# Designing a minibinder for an HPt domain-containing protein

A phenylalanine stands out on the helical surface of this target, an HPt domain-containing protein from the leotiomyceta fungi. Around it lie a methionine, isoleucines and several glutamates. All structures and binding outcomes here are predictions, with no affinity measurement behind them.

Target sequence: MSIPGAEDQIDPATFEQILEMDEDEVEREFSKSIVYDFFGQADQTFKKMDKELEKKEGKYLKELSELGHFLKGSSATLGLTKVKDSCEKIQHYGQLKDDAGTKDITEDKAQENLAKIIKQAKTEFTDVKEILKEFYQDKGDDEEEEEEEAPAAAAAAKA

Starting binder sequence: SYREIMRRLRQADLAEKLRLLLKFREQYIEARDIMERGEPSEEQREEYERLKREYRELKREVAQ

Folding the sequences together gives this model.
Amino acid sequence: MSIPGAEDQIDPATFEQILEMDEDEVEREFSKSIVYDFFGQADQTFKKMDKELEKKEGKYLKELSELGHFLKGSSATLGLTKVKDSCEKIQHYGQLKDDAGTKDITEDKAQENLAKIIKQAKTEFTDVKEILKEFYQDKGDDEEEEEEEAPAAAAAAKA
Amino acid sequence: SYREIMRRLRQADLAEKLRLLLKFREQYIEARDIMERGEPSEEQREEYERLKREYRELKREVAQ
């Protein structure tokens, strides 16, 4: 209902609970704030995952599992079904478990699976981020990071 | 209590903030339903207004 055609990526019942907290259905300040806060947290979490998997130092698998668990919780509360499911797999592989979290896997297998699933989770995140940006009518921000002008130079010219 | 919920909410990550807020919202919804069903007592009206105010405050904290 709230986002037609996206039901496979965003659970309508879950996301509607967040939308129902908005006092103004035109501005949607509450839900938009929550969603965009999640975008920033997810971006930072994926960067940490990349670093841990590249370095493979110390208890990096435990750290990856914790990062997966963290992002799974956040995505679940927003109804981001694919991201949540992929983060659960990240959590399981970091625990040296298979997809379902029941059978042991080797560290080599976990590393292979983590590389694949982190890439998949980033794709799923990017897809749902685009859907939500269109829903809130906010376009181009993350693709146009260098459009900031230099108002200090303009102000100095006028002084 | 409300003060304890607010304290925990301020220290929580996004998922826990939303979990606490949704749980508090259940109380607000129950009070709202009572207000809509008939002729609420003065005590029920006062509880609804308190919960409505508190719910709005919690939302502001989550969304900052």

The 64-residue binder meets that phenylalanine, target F30, with its second and third helices. Each variant is built on and compared with the current lead, initially the starting design. Substitutions always refer to the binder.

## R25->N + Y55->W + R56->L

Binder R25 and R56 form salt bridges with target E20 and E23, respectively, while Y55 grazes target M21. Predicted affinity falls. W55 rests against M21 and L56 against E23, but N25 has no stable partner. The added packing probably cannot repay two lost salt bridges.

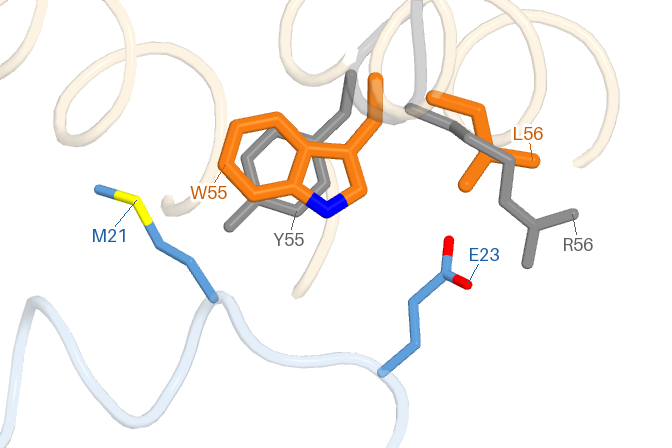
R56->L and Y55->W near target M21 and E23, with old side chains gray, new ones orange and target residues blue. In every panel, a dashed line is a polar contact in that particular model; only those that persist from model to model count as bonds in the text.

## L14->S + A15->I + R25->Y

Binder L14 lies against target I34, A15 against G73, and R25 pairs with E20. The modelled interface deteriorates sharply. S14 hydrogen-bonds to target D37 and Q41, I15 meets S74 and T77, and Y25 touches Q17 and M21 while hydrogen-bonding to E20. Binder A63 loses its backbone hydrogen bond to target S33. Giving up leucine's hydrophobic contact may outweigh the new bonds.

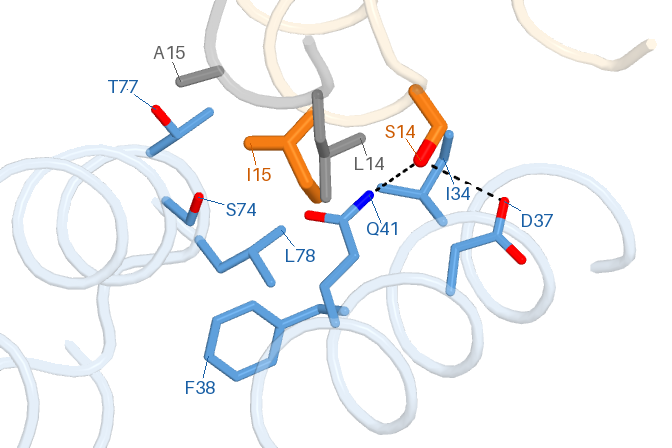
A15->I and L14->S with target I34, D37, Q41, S74 and T77.

## D13->E + A15->V

Binder D13, in a loop, brushes target F70, and A15 sits on G73. Predicted affinity is lower. E13 makes no lasting contact, while V15 reaches target G73 and S74. A branched side chain may crowd this close approach between helices.

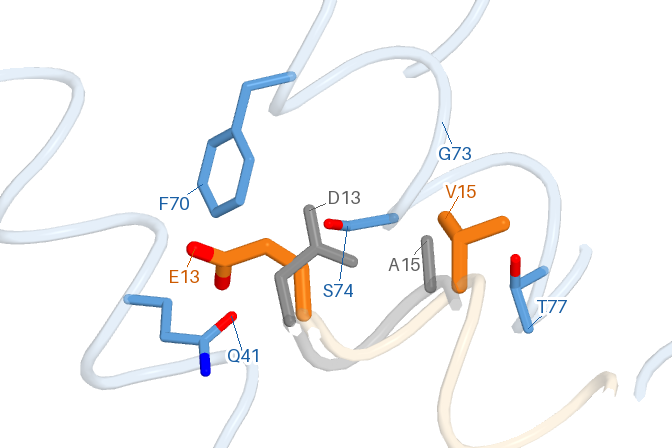
A15->V and D13->E near target F70, G73 and S74.

## K52->R + A63->M

Binder K52 has no regular partner; A63 touches target F30 and bonds through its backbone to S33. Predicted affinity rises, making this the current lead. R52 also stays unengaged, whereas M63 spreads across target E29, F30 and S33. Methionine's longer reach is the likelier cause, though it is not tested alone.

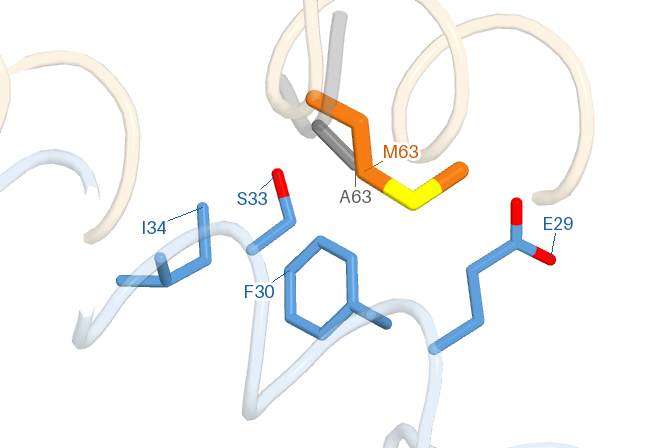
A63->M beside target E29, F30 and S33.

## L14->N + L18->H + M63->N

In the current lead, binder L14 contacts target I34 and F38, L18 contacts I18, F30, I34 and T77, and M63 covers E29, F30 and S33. Predicted affinity falls steeply, and the binder cannot be placed reliably. Three polar replacements presumably strip away too much hydrophobic packing.

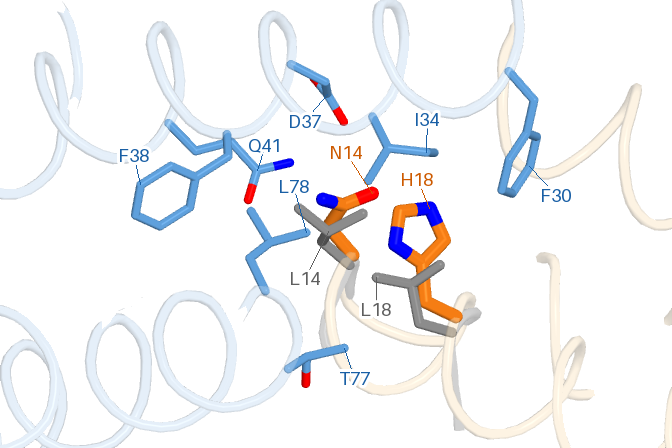
L18->H and L14->N, overlaid on the earlier pose, near target F30, I34, F38 and T77.

## Y55->Q + V62->W + M63->Y

Binder Y55 skims target M21, V62 touches F30 and I34, and M63 adjoins it on F30. The modelled interface deteriorates badly. No dependable pose emerges, perhaps because two neighbouring aromatic side chains are too bulky here.

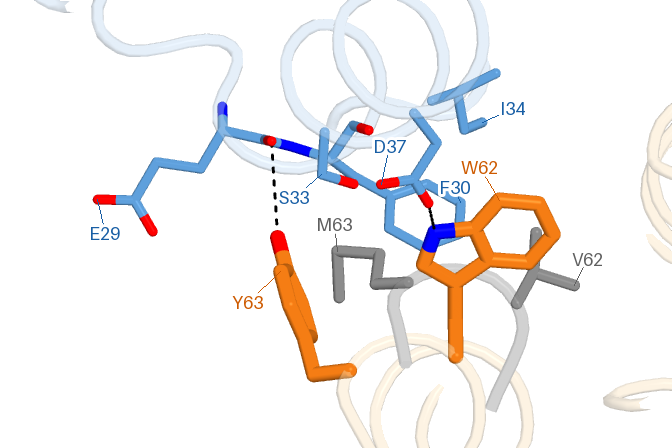
M63->Y and V62->W around target F30, S33 and I34.

## L22->R + E49->Y + Y55->F

Binder L22 rests on target M21, Y55 only just reaches it, and E49 makes no consistent contact. The modelled interface improves, and all three substitutions carry forward. R22 lies along target Q17 and M21, F55 settles against M21, and Y49 remains free. The binder shifts: L14 trades target F38 for T77, A15 leaves G73, and L18 leaves I34. Fuller coverage of the methionine plausibly explains the gain.

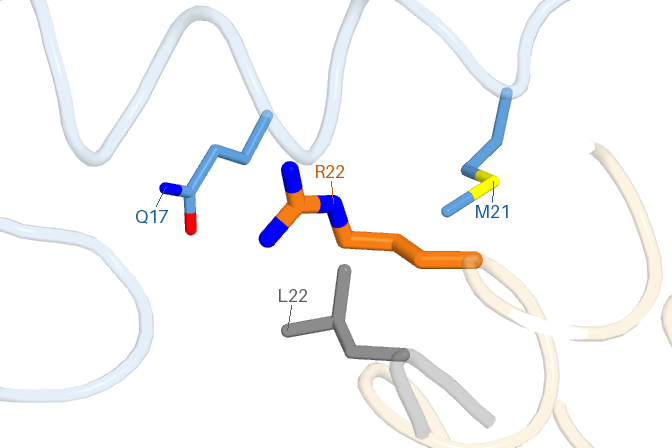
L22->R beside target Q17 and M21.

## R3->E + R25->Y + M63->L

Binder R3 has no steady partner, R25 now hydrogen-bonds to target E20's backbone, and M63 spans E29, F30 and S33. This variant has lower predicted affinity. E3 stays unengaged, Y25 keeps the backbone bond and adds target M21, and L63 exchanges E29 for I34. As the pose moves, binder R22 loses target M21 and L18 replaces L14 on T77. These contacts identify no single cause.

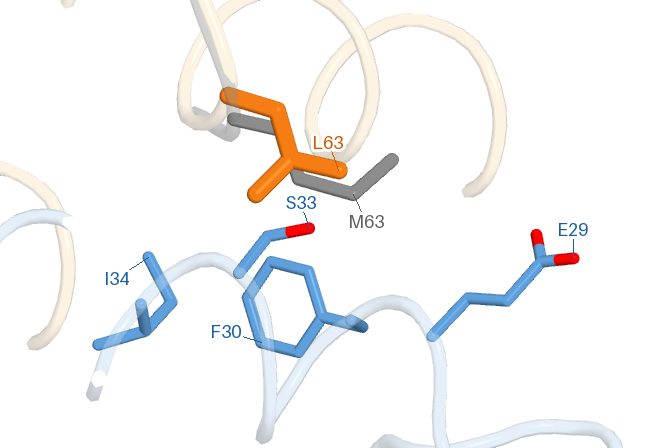
M63->L among target E29, F30, S33 and I34.

## Q27->R + I29->V + M63->L

Of these binder residues, only M63 consistently touches the target, around F30. Predicted affinity is essentially unchanged, so the current lead stays. In a shifted pose, R27 and V29 remain unengaged and L63 again meets target F30, S33 and I34. Leucine seems tolerated here, suggesting that it does not by itself explain the previous loss.

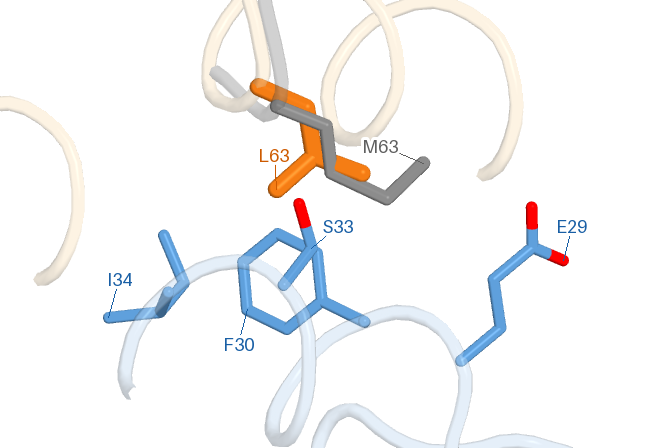
M63->L near target F30, S33 and I34.

## L21->F + R25->E + R56->E

Binder L21 contacts target M21 and F30, R25 bonds to E20's backbone, and R56 pairs with E23. Predicted affinity is far lower, with no trustworthy pose. The new glutamates probably repel the target's own, and phenylalanine may overfill the leucine's space.

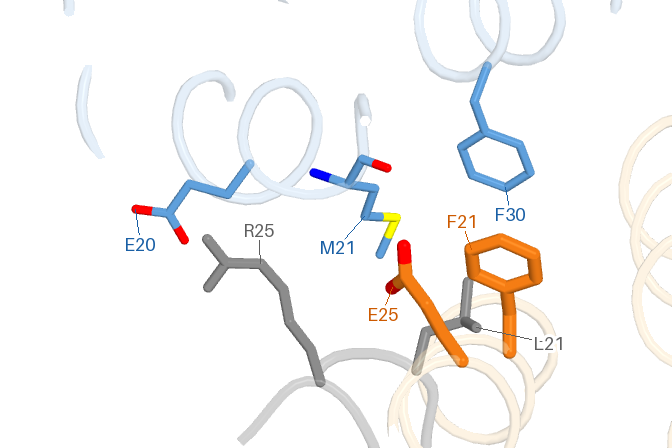
L21->F and R25->E near target E20, M21 and F30.

## A15->F + R25->K + R60->H

Binder A15 grazes target T77, R25 lies against E20, and R60 forms a salt bridge with E29. The modelled interface deteriorates greatly. The binder moves, with F15 on target G73, K25 pairing with E20 and touching M21, and H60 disengaged. Bulk at position 15 and the lost E29 bridge are both plausible costs.

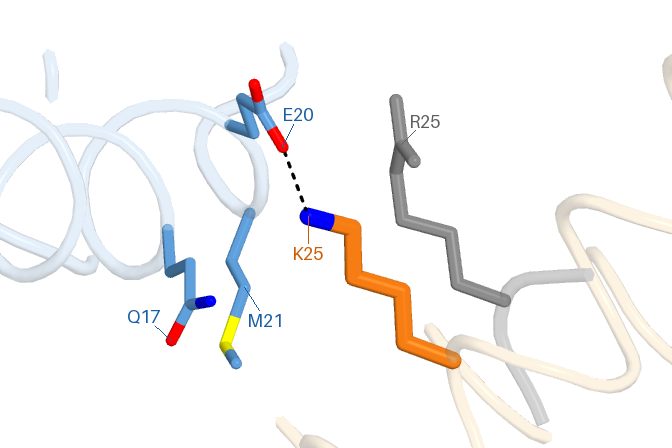
R25->K beside target Q17, E20 and M21.

## K23->P + R25->Y + V62->I

Binder K23 has no stable contact, R25 bonds to target E20's backbone, and V62 touches F30. Predicted affinity is higher, and this becomes the current lead. P23 stays off the target, Y25 covers E20 and M21, and I62 keeps F30. In the adjusted pose, binder L18 gains target T77, while R22 adds a salt bridge with E20 and a hydrogen bond to Q17's backbone. Y25 also appears in two unfavorable variants, so the benefit may depend on the combination.

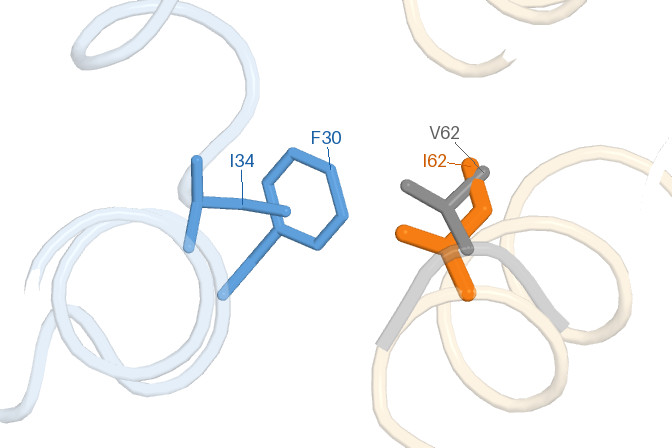
V62->I next to target F30 and I34.

## A15->F + Y25->N + I62->E

Binder A15 brushes target T77, Y25 covers E20 and M21, and I62 rests on F30. Predicted affinity falls heavily, leaving the binder's placement uncertain. Likely burdens include a charge against the aromatic ring, less cover for M21 and renewed bulk at position 15.

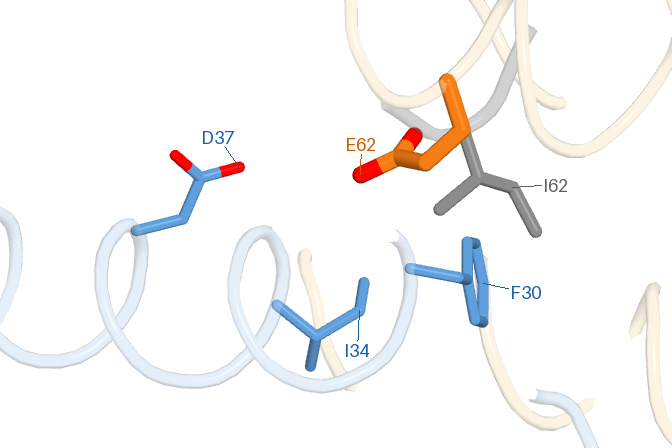
I62->E near target F30, I34 and D37.

## F55->L + K59->E + I62->V

Binder F55 contacts target M21 and E23, and I62 touches F30. K59 pairs with target E23, hydrogen-bonds to M21's backbone and lies along F30. The result is much lower predicted affinity. L55 loses contact, and E59 and V62 hold only F30. Since valine serves in earlier leads, the charge reversal and lost aromatic packing are the stronger suspects.

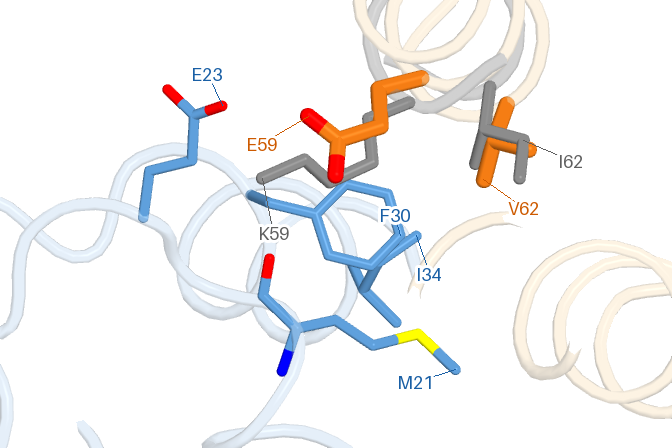
K59->E and I62->V with target M21, E23 and F30.

## L18->E + R22->H

Binder L18 nestles among target I18, F30 and T77, while R22 engages Q17, E20 and M21. The modelled interface deteriorates severely, and no credible pose is found. Glutamate would bury a charge in a largely nonpolar patch, and histidine probably cannot match arginine's reach or salt bridge.

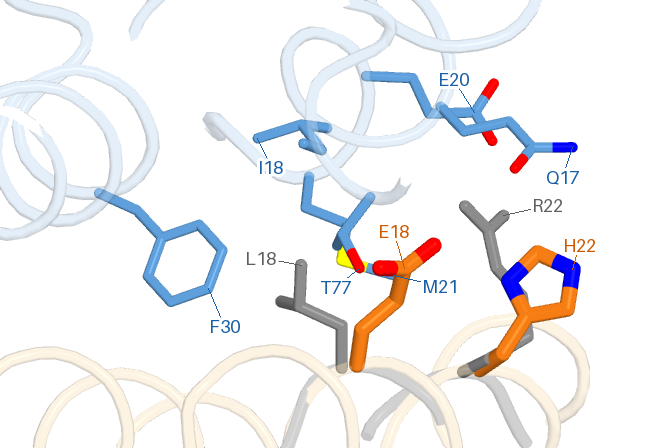
L18->E and R22->H, overlaid on the earlier pose, near target Q17, I18, E20, M21, F30 and T77.

## L21->N + I62->Y

Binder L21 and I62 both touch target F30, with L21 also meeting M21. Predicted affinity falls a long way, and the pose is unresolved. Asparagine likely weakens the hydrophobic centre, while tyrosine may be too large at position 62.

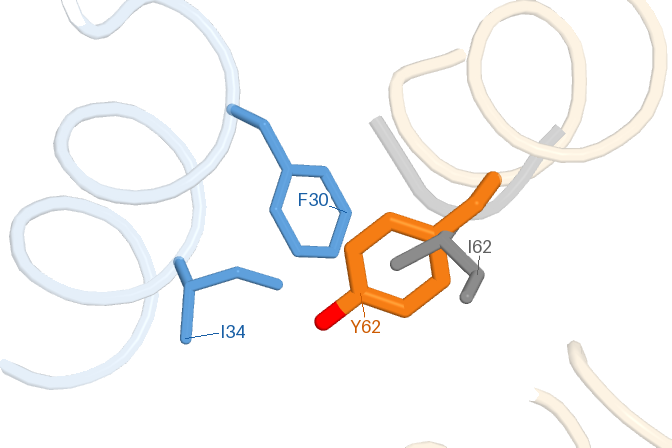
I62->Y, overlaid on the earlier pose, beside target F30 and I34.

## The final design

The best design overall combines L22->R + K23->P + R25->Y + E49->Y + K52->R + Y55->F + V62->I + A63->M. Its interface is modelled with confidence, and its predicted affinity is far higher than the starting design's.

Final binder sequence: SYREIMRRLRQADLAEKLRLLRPFYEQYIEARDIMERGEPSEEQREEYYRLRREFRELKREIMQ

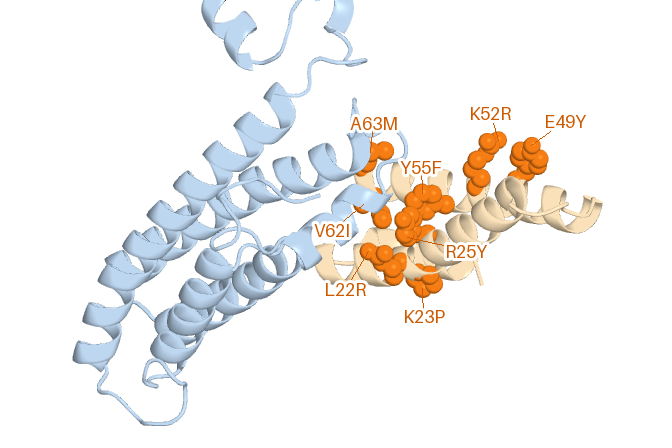
The whole final complex, target pale blue and binder pale orange, with side chains that differ from the start as orange spheres.

## What this target wants

The predictions favor hydrophobic cover for target F30 and M21. Binder L18, L21, I62 and M63 surround F30, with leucine apparently acceptable at 63, while L14 extends the patch to target I34 and L78. Aromatic Y25 and F55 help cover M21.

At the acidic rim, the models prefer long, positive side chains: binder R22 for target E20, and R56 and K59 for target E23, which also hydrogen-bonds to binder Y28.

Because substitutions always come in groups, the cautions for individual positions are inferences. The predictions argue against polar residues at binder positions 14, 18 and 21, acidic ones at 25, 56, 59 and 62, large rings at 62, and enlarging the alanine at 15.